Nanobody substitutions at the surface of a DNA repair methyltransferase

The starting design is a nanobody modelled with all three of its CDR loops against a bacterial methylated-DNA--protein-cysteine methyltransferase.

Target sequence: MVPYFTPKVLRIVAQISSGQTLTYQEVAKLAGKPKAYRAVGNILSKNYDPLIPCHRVIRSDGKIGGYNRGTSKKEQLLREEQRR

Starting nanobody: EVQLVESGGGLVQPGGSLRLSCAASGFTFSVWIMSWVRQAPGKGLEWVATIDEDAEMKYYVDSVKGRFTISRDNAKKSLYLQMNSLRAEDTAVYYCARGPDSYGSLQGLRRFDHRGQGTLVTVSS

Computed backbone of the complex, before any changes:
Amino acid sequence: MVPYFTPKVLRIVAQISSGQTLTYQEVAKLAGKPKAYRAVGNILSKNYDPLIPCHRVIRSDGKIGGYNRGTSKKEQLLREEQRR
Amino acid sequence: EVQLVESGGGLVQPGGSLRLSCAASGFTFSVWIMSWVRQAPGKGLEWVATIDEDAEMKYYVDSVKGRFTISRDNAKKSLYLQMNSLRAEDTAVYYCARGPDSYGSLQGLRRFDHRGQGTLVTVSS
């Protein structure tokens, strides 16, 4: 059992490269709890550390999903990172 | 100046074994999720395996499960791939890559900031 799921989630997300994304399910799987994708969403919705690129985590259906700084900001960040 | 240098490739017979190594420098290796990816002749890149920073979680593409083992030594800043029961379809250039982006999505490889130059594995059938 991974005793520190929340830090593990944040560490995984911190390592998503600009121009790339992971789904909430992929992050949950990498963190050792593949069914805990709603918990990943909850963790990321509460994160305000600008060094952790939560905007790079999206829904498995390809939709953006929520973002604690607004969905429009998330869409803009992803578009700008894709141009790089 | 991130550098990743793969080694250990070569020619082997089907059923044989090889151990690939990747020497990392220029970044804090011990905190990074690391992956192996491969490119067969004339084909696109295929993700092979991913290991988390403390070697607790390891993931493999279905075609190599039970035959390949990813491992790491953070003190030596090294990533490894033990390849057993090799098959002709394992013939490829193998690259080590930094980050979880390699896990199941290798769209646009240049978007991975750093991977090595690769090491060739040839399994003669």

Residues are numbered sequentially along each chain, without an antibody scheme. In CDR1, the backbones of Val31 and Ile33 hydrogen-bond to target Gln15, while Trp32 rests against that residue and Ile33 against target Ile12. In CDR2, Asp52 and Glu53 form salt bridges with target Lys8, Glu53 also pairs with target Arg11, Met57 lies on target Gly32, and Tyr59 covers target Lys29 and Leu30. From CDR3, Pro100 meets target Gln15 and Leu22, Asp101 hydrogen-bonds to target Ser17, and Tyr103 reaches target Lys29 and Leu30.

Every structure and binding outcome here comes from computation, with nothing measured. Each mutant is made from, and compared with, the template, meaning the best design so far. All substitutions are in the nanobody.

1. What does D101I do in CDR3? Prediction: It is predicted to boost binding. Asp101 hydrogen-bonds to target Ser17 and leans on Gln20, whereas Ile101 only grazes target Gln20 and Leu22. Meanwhile, binder Ser102 gains a hydrogen bond to target Glu26, and binder Arg111 meets target Arg84, so the benefit may come from the loop settling differently. This mutant becomes the template.

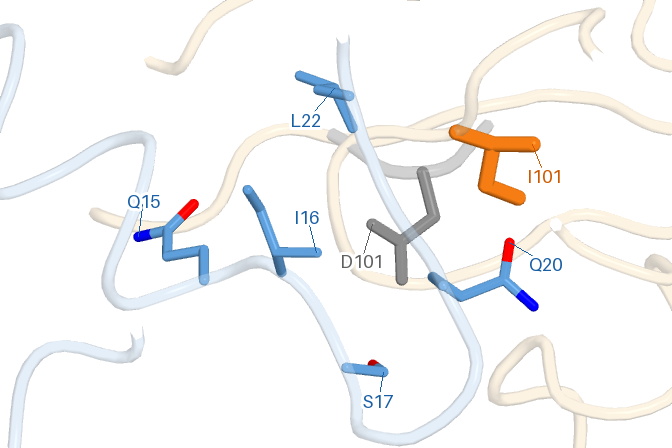
D101I near target Ser17, Gln20 and Leu22, with the old side chain gray, the new one orange and target residues blue. In every panel, a dashed line is a polar contact in that particular model; the text goes by what most predictions agree on, which may be fewer bonds.

2. How does D52T+M57Q fare in CDR2? Prediction: Computed binding goes up. Position 52 trades its salt bridge with target Lys8 for packing against target Leu30, a nonpolar neighbor that may suit threonine's methyl group. Gln57 lies on target Gly32, as methionine does. Neither substitution can be credited separately, and both are carried forward.

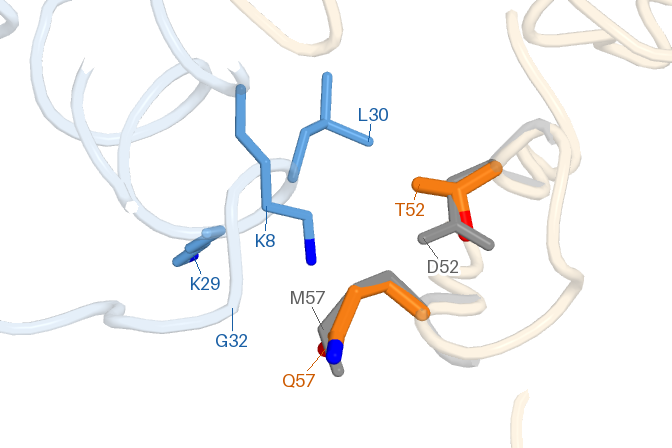
D52T+M57Q with target Lys8, Lys29, Leu30 and Gly32.

3. Does lengthening an acidic side chain with D54E matter? Prediction: Predicted binding is essentially unchanged. Asp54 skims target Lys8, and Glu54 skims target Met1 instead. Exchanging one marginal contact for another seems to count for little, and the template keeps Asp54.

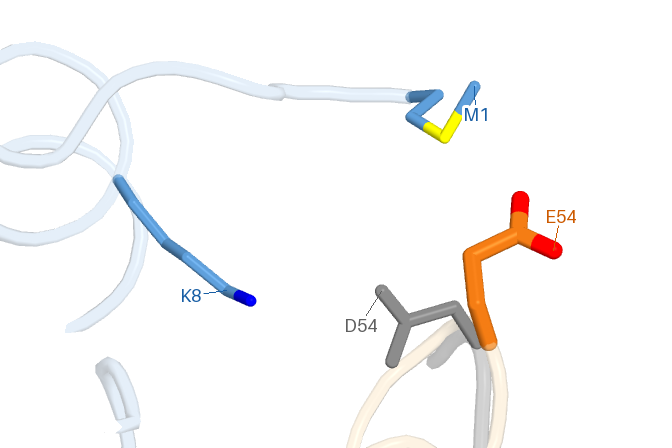
D54E with target Met1 and Lys8.

4. What follows from I33P+G108I? Prediction: The mutant is a far poorer predicted binder and is set aside. In the template, Ile33 packs against target Ile12 and hydrogen-bonds through its backbone to target Gln15, while Gly108 has no lasting contact. The mutant cannot be placed reliably. Proline lacks a backbone NH and could disrupt the bond to Gln15, though replacing the flexible Gly108 might also distort CDR3.

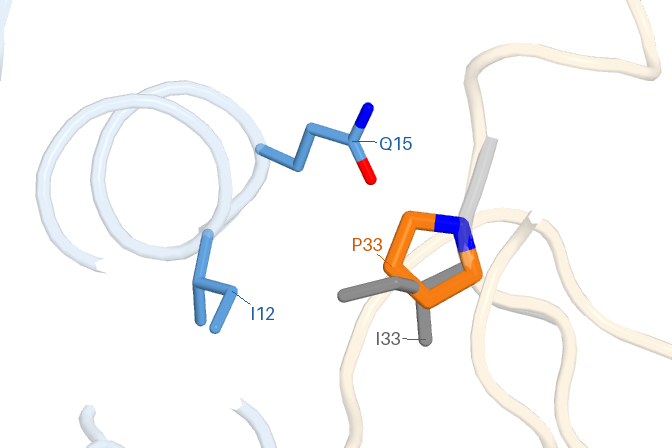
I33P laid onto the template's pose, with target Ile12 and Gln15.

5. What happens with G99S+P100N in CDR3? Prediction: Computed binding goes down sharply. The template's Pro100 nestles against target Gln15, Ile16 and Leu22, with Gly99 just brushing Gln15. No dependable binding arrangement emerges for the mutant. Two polar replacements may sacrifice both nonpolar packing and loop shape, and neither is kept.

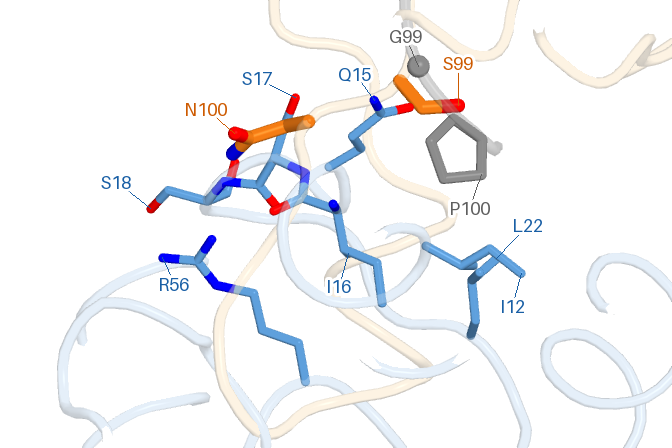
G99S+P100N laid onto the template's pose, near target Gln15, Ile16 and Leu22.

6. How does Y103F+R111N compare? Prediction: It is a better predicted binder. In the current template, Tyr103 rests on target Glu26 and makes a backbone hydrogen bond to it. Phe103 keeps both contacts and adds packing against target Lys29 and Leu30, perhaps because a ring without a hydroxyl sits more easily on their hydrocarbon portions. Arg111 has a backbone hydrogen bond to target Gln20 and contacts target Arg84, while Asn111 merely grazes Gln20. The contacts point toward Phe103, but its effect is not isolated. Both substitutions enter the template.

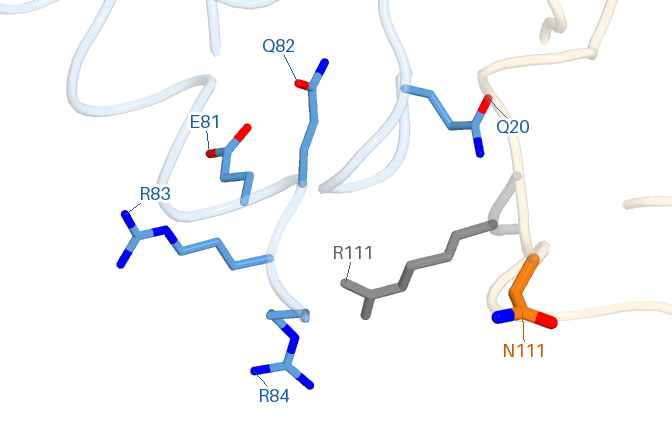
R111N with target Gln20 and the stretch from Glu81 to Arg84.

7. What is the effect of G99L+P100N? Prediction: Predicted binding is greatly reduced. Leu99 takes over proline's contacts with target Gln15, Ile16 and Leu22, Asn100 hydrogen-bonds to target Gln20, and binder Asp54 gains a salt bridge with target Lys8. These contacts do not explain the loss. The glycine-proline pair may set a favorable loop shape, and the template retains it.

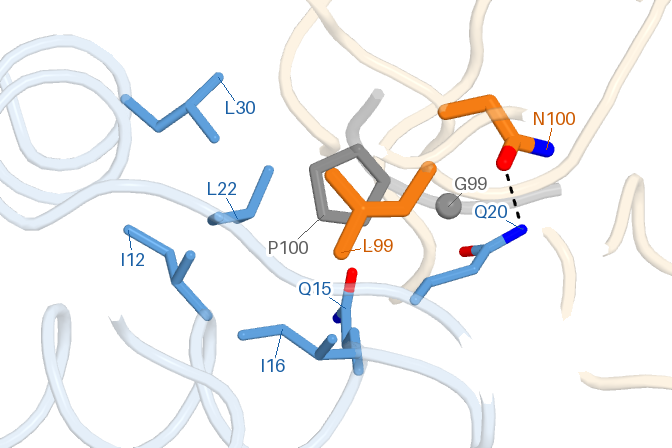
G99L+P100N with the template laid onto the new pose, near target Gln15, Ile16, Gln20 and Leu22.

8. What does Q57D do? Prediction: It is predicted to diminish binding. Gln57 reaches target Gly32, but the shorter aspartate finds no stable partner. Binder Thr52 also loses target Leu30, and binder Glu53 loses its salt bridge with target Arg11, suggesting that reach at position 57 helps seat CDR2. Gln57 stays.

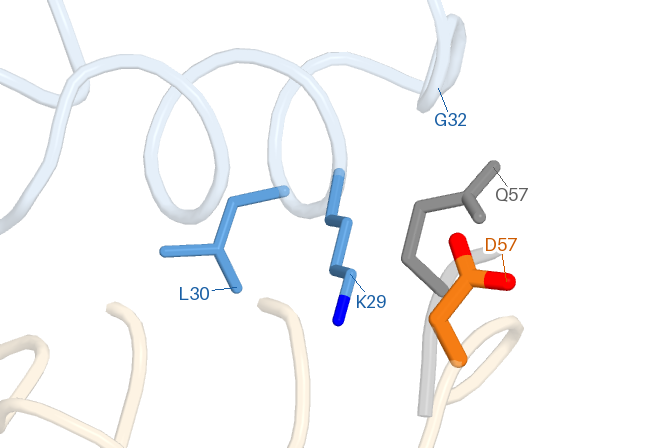
Q57D with target Lys29, Leu30 and Gly32.

9. How does V31Q fare in CDR1? Prediction: Computed binding holds about level. The backbone hydrogen bond to target Gln15 persists, and another forms to target Arg11 without evident benefit. This position seems to work mainly through its backbone, and the template keeps Val31.

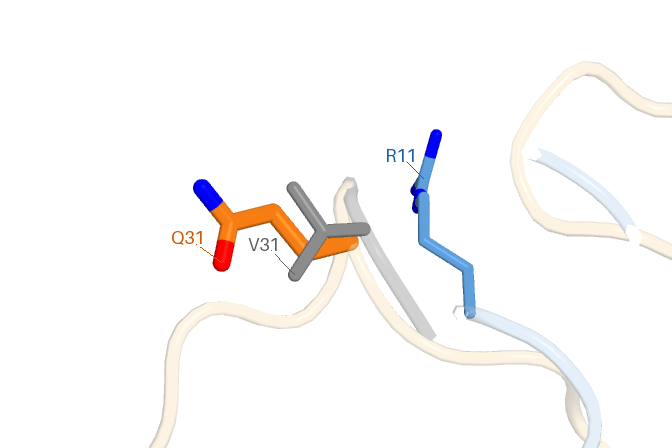
V31Q beside target Arg11.

10. What comes of Y59R+P100Y? Prediction: The mutant is far inferior by the score and is dropped. The template's Tyr59 hydrogen-bonds to the backbone of target Lys29 and covers Lys29 and Leu30, while Pro100 fits against target Gln15, Ile16 and Leu22. With both replaced, the nanobody's placement is uncertain. Disturbing either patch could account for the loss.

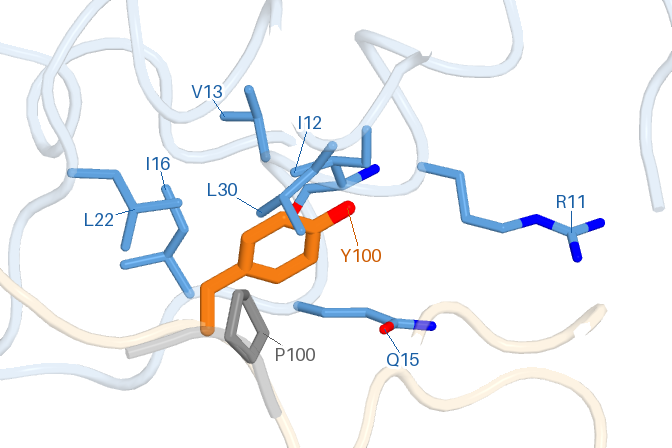
P100Y laid onto the template's pose, near target Ile12, Gln15, Ile16 and Leu22.

11. Does V31I+I33L alter the result? Prediction: Predicted binding is about the same. Both backbone hydrogen bonds to target Gln15 survive. Ile31 adds contact with target Arg11, and Leu33 touches target Leu30 as well as Ile12. Similar aliphatic side chains appear to be tolerated, but the extra packing brings no clear gain, so the template stands.

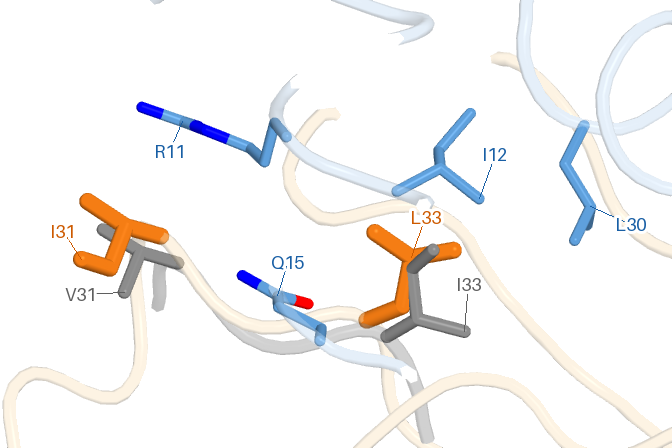
V31I+I33L with target Arg11, Ile12, Gln15 and Leu30.

12. What does P100F do on its own? Prediction: It is predicted to diminish binding severely. Proline's fit against target Gln15, Ile16 and Leu22 gives way to a complex that cannot be modelled with confidence. Since phenylalanine is also nonpolar, the position probably depends on proline's compact size or its restraint of the backbone. Pro100 is retained.

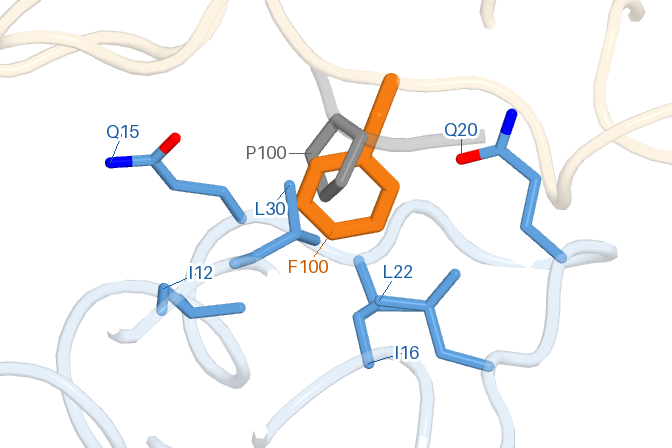
P100F with target Gln15, Ile16, Gln20 and Leu22.

13. How does T28D+Q57E compare? Prediction: It is roughly equal by the score. Position 28 has no regular target contact before or after, and Glu57 lies on target Gly32 just as glutamine does. Glutamate shares aspartate's charge, so the loss with Q57D more likely reflects length than charge. Neither substitution is adopted.

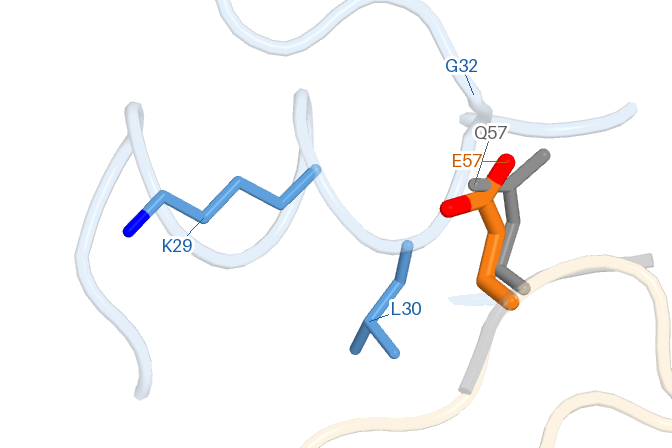
Q57E with target Lys29, Leu30 and Gly32.

14. What happens with T52Y+L109Y? Prediction: Computed binding goes down steeply. Position 52 leaves target Leu30 for Lys8 and Ile12, and binder Gln57 loses target Gly32. Tyr109 presses on target Gln20, which leucine only brushes. A bulky ring at 52 may displace CDR2, although Tyr109 could share the responsibility. The template stays as it is.

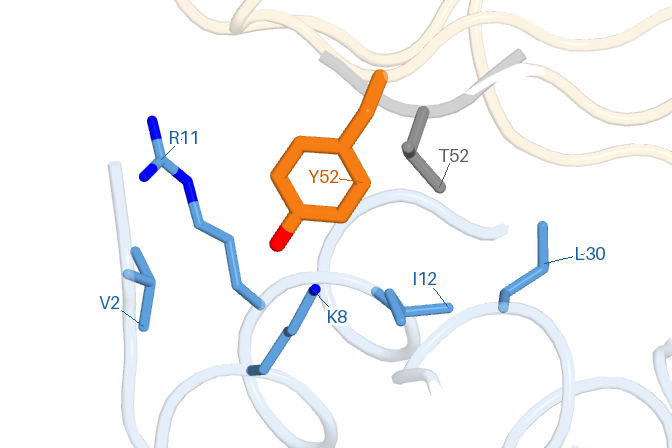
T52Y with target Lys8, Arg11, Ile12 and Leu30.

15. What is the effect of N111D? Prediction: Predicted binding is effectively unchanged. Asn111 has only a glancing contact with target Gln20, and Asp111 has no consistent one. Little appears to rest on that contact, and Asn111 remains.

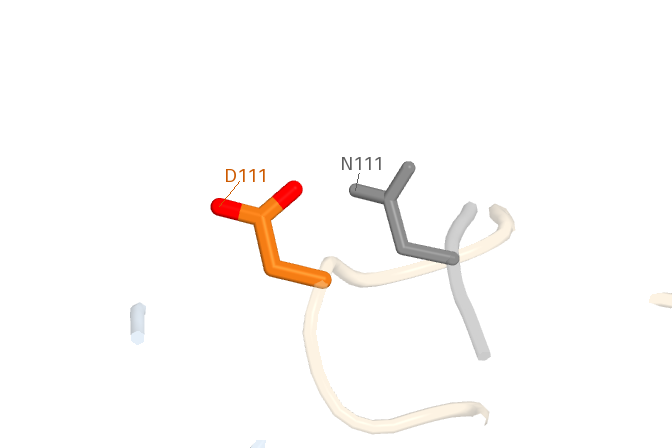
N111D with the template laid onto the new pose and no target residue close enough to draw.

16. How does Q57R+I101M fare? Prediction: This is a poorer predicted binder. Arg57 still reaches target Gly32 but brings a positive charge close to target Lys8. Binder Thr52 loses target Leu30, though binder Glu53 gains packing against target Arg11. Met101, like isoleucine, hardly meets target Leu22, making repulsion at 57 the likelier, though unproven, cause. The pair is not kept.

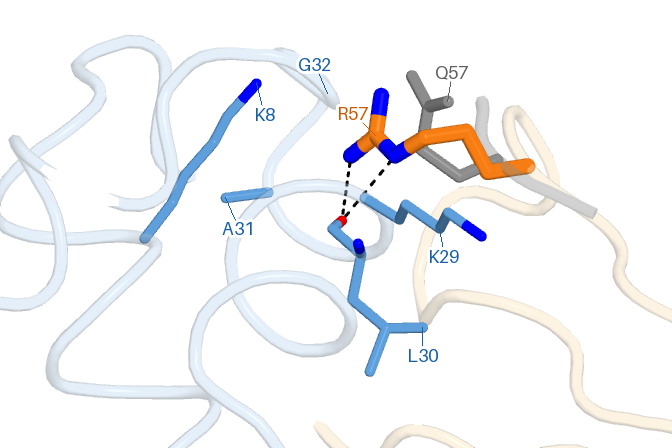
Q57R with target Lys8, Leu30 and Gly32.

17. What follows from E56D+Q57N? Prediction: Predicted binding is reduced. Neither acid at 56 holds a target contact. Asn57 only skims target Lys29, Leu30 and Gly32, giving up glutamine's firmer contact with Gly32, while binder Ile33 gains target Leu30. As with aspartate, the side chain at 57 may be too short. The template is retained.

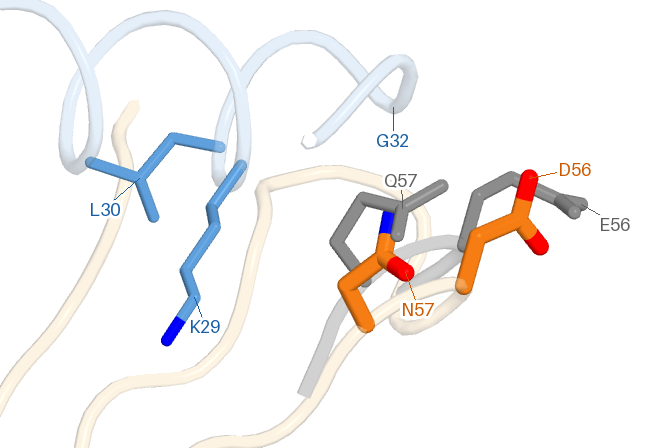
E56D+Q57N with target Lys29, Leu30 and Gly32.

The best design overall is mutant 6, which carries D52T+M57Q+D101I+Y103F+R111N. It is a far better predicted binder than the start, and its interface is modelled with confidence.

Final nanobody: EVQLVESGGGLVQPGGSLRLSCAASGFTFSVWIMSWVRQAPGKGLEWVATITEDAEQKYYVDSVKGRFTISRDNAKKSLYLQMNSLRAEDTAVYYCARGPISFGSLQGLRNFDHRGQGTLVTVSS

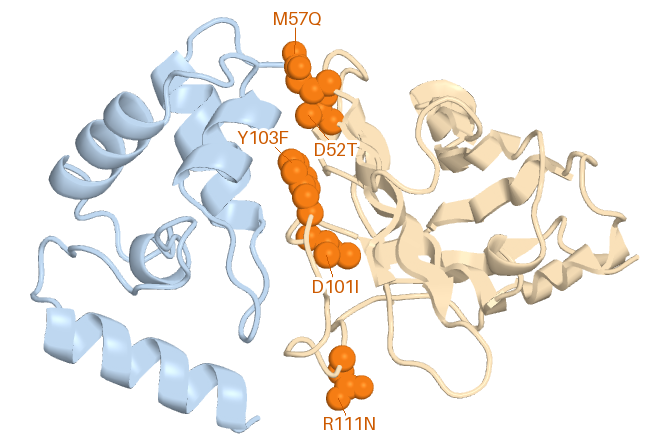
The whole final complex, with the target pale blue, the binder pale orange and side chains that differ from the start as orange spheres.

Against this target, the predictions favor a binder that combines nonpolar packing with backbone hydrogen bonds. The clearest preference is for Pro100, set against target Gln15, Ile16 and Leu22. CDR1 holds target Gln15 through the backbones of positions 31 and 33, with some freedom at 31 and isoleucine or leucine at 33 to cover target Ile12. The aromatic rings of Tyr59 and Phe103 lie over target Lys29 and Leu30. Isoleucine is favored over aspartate at 101, beside Ser102 and its hydrogen bond to target Glu26.

In CDR2, the favored arrangement has a small threonine at 52 against target Leu30, acidic Glu53 paired with target Arg11, and glutamine or glutamate at 57, long enough to reach target Gly32. The predictions argue against replacing Pro100 or shortening the side chain at 57. With less certainty, because these appear only in paired substitutions, they also disfavor proline at 33, a bulky ring at 52 and arginine at 57 or 59.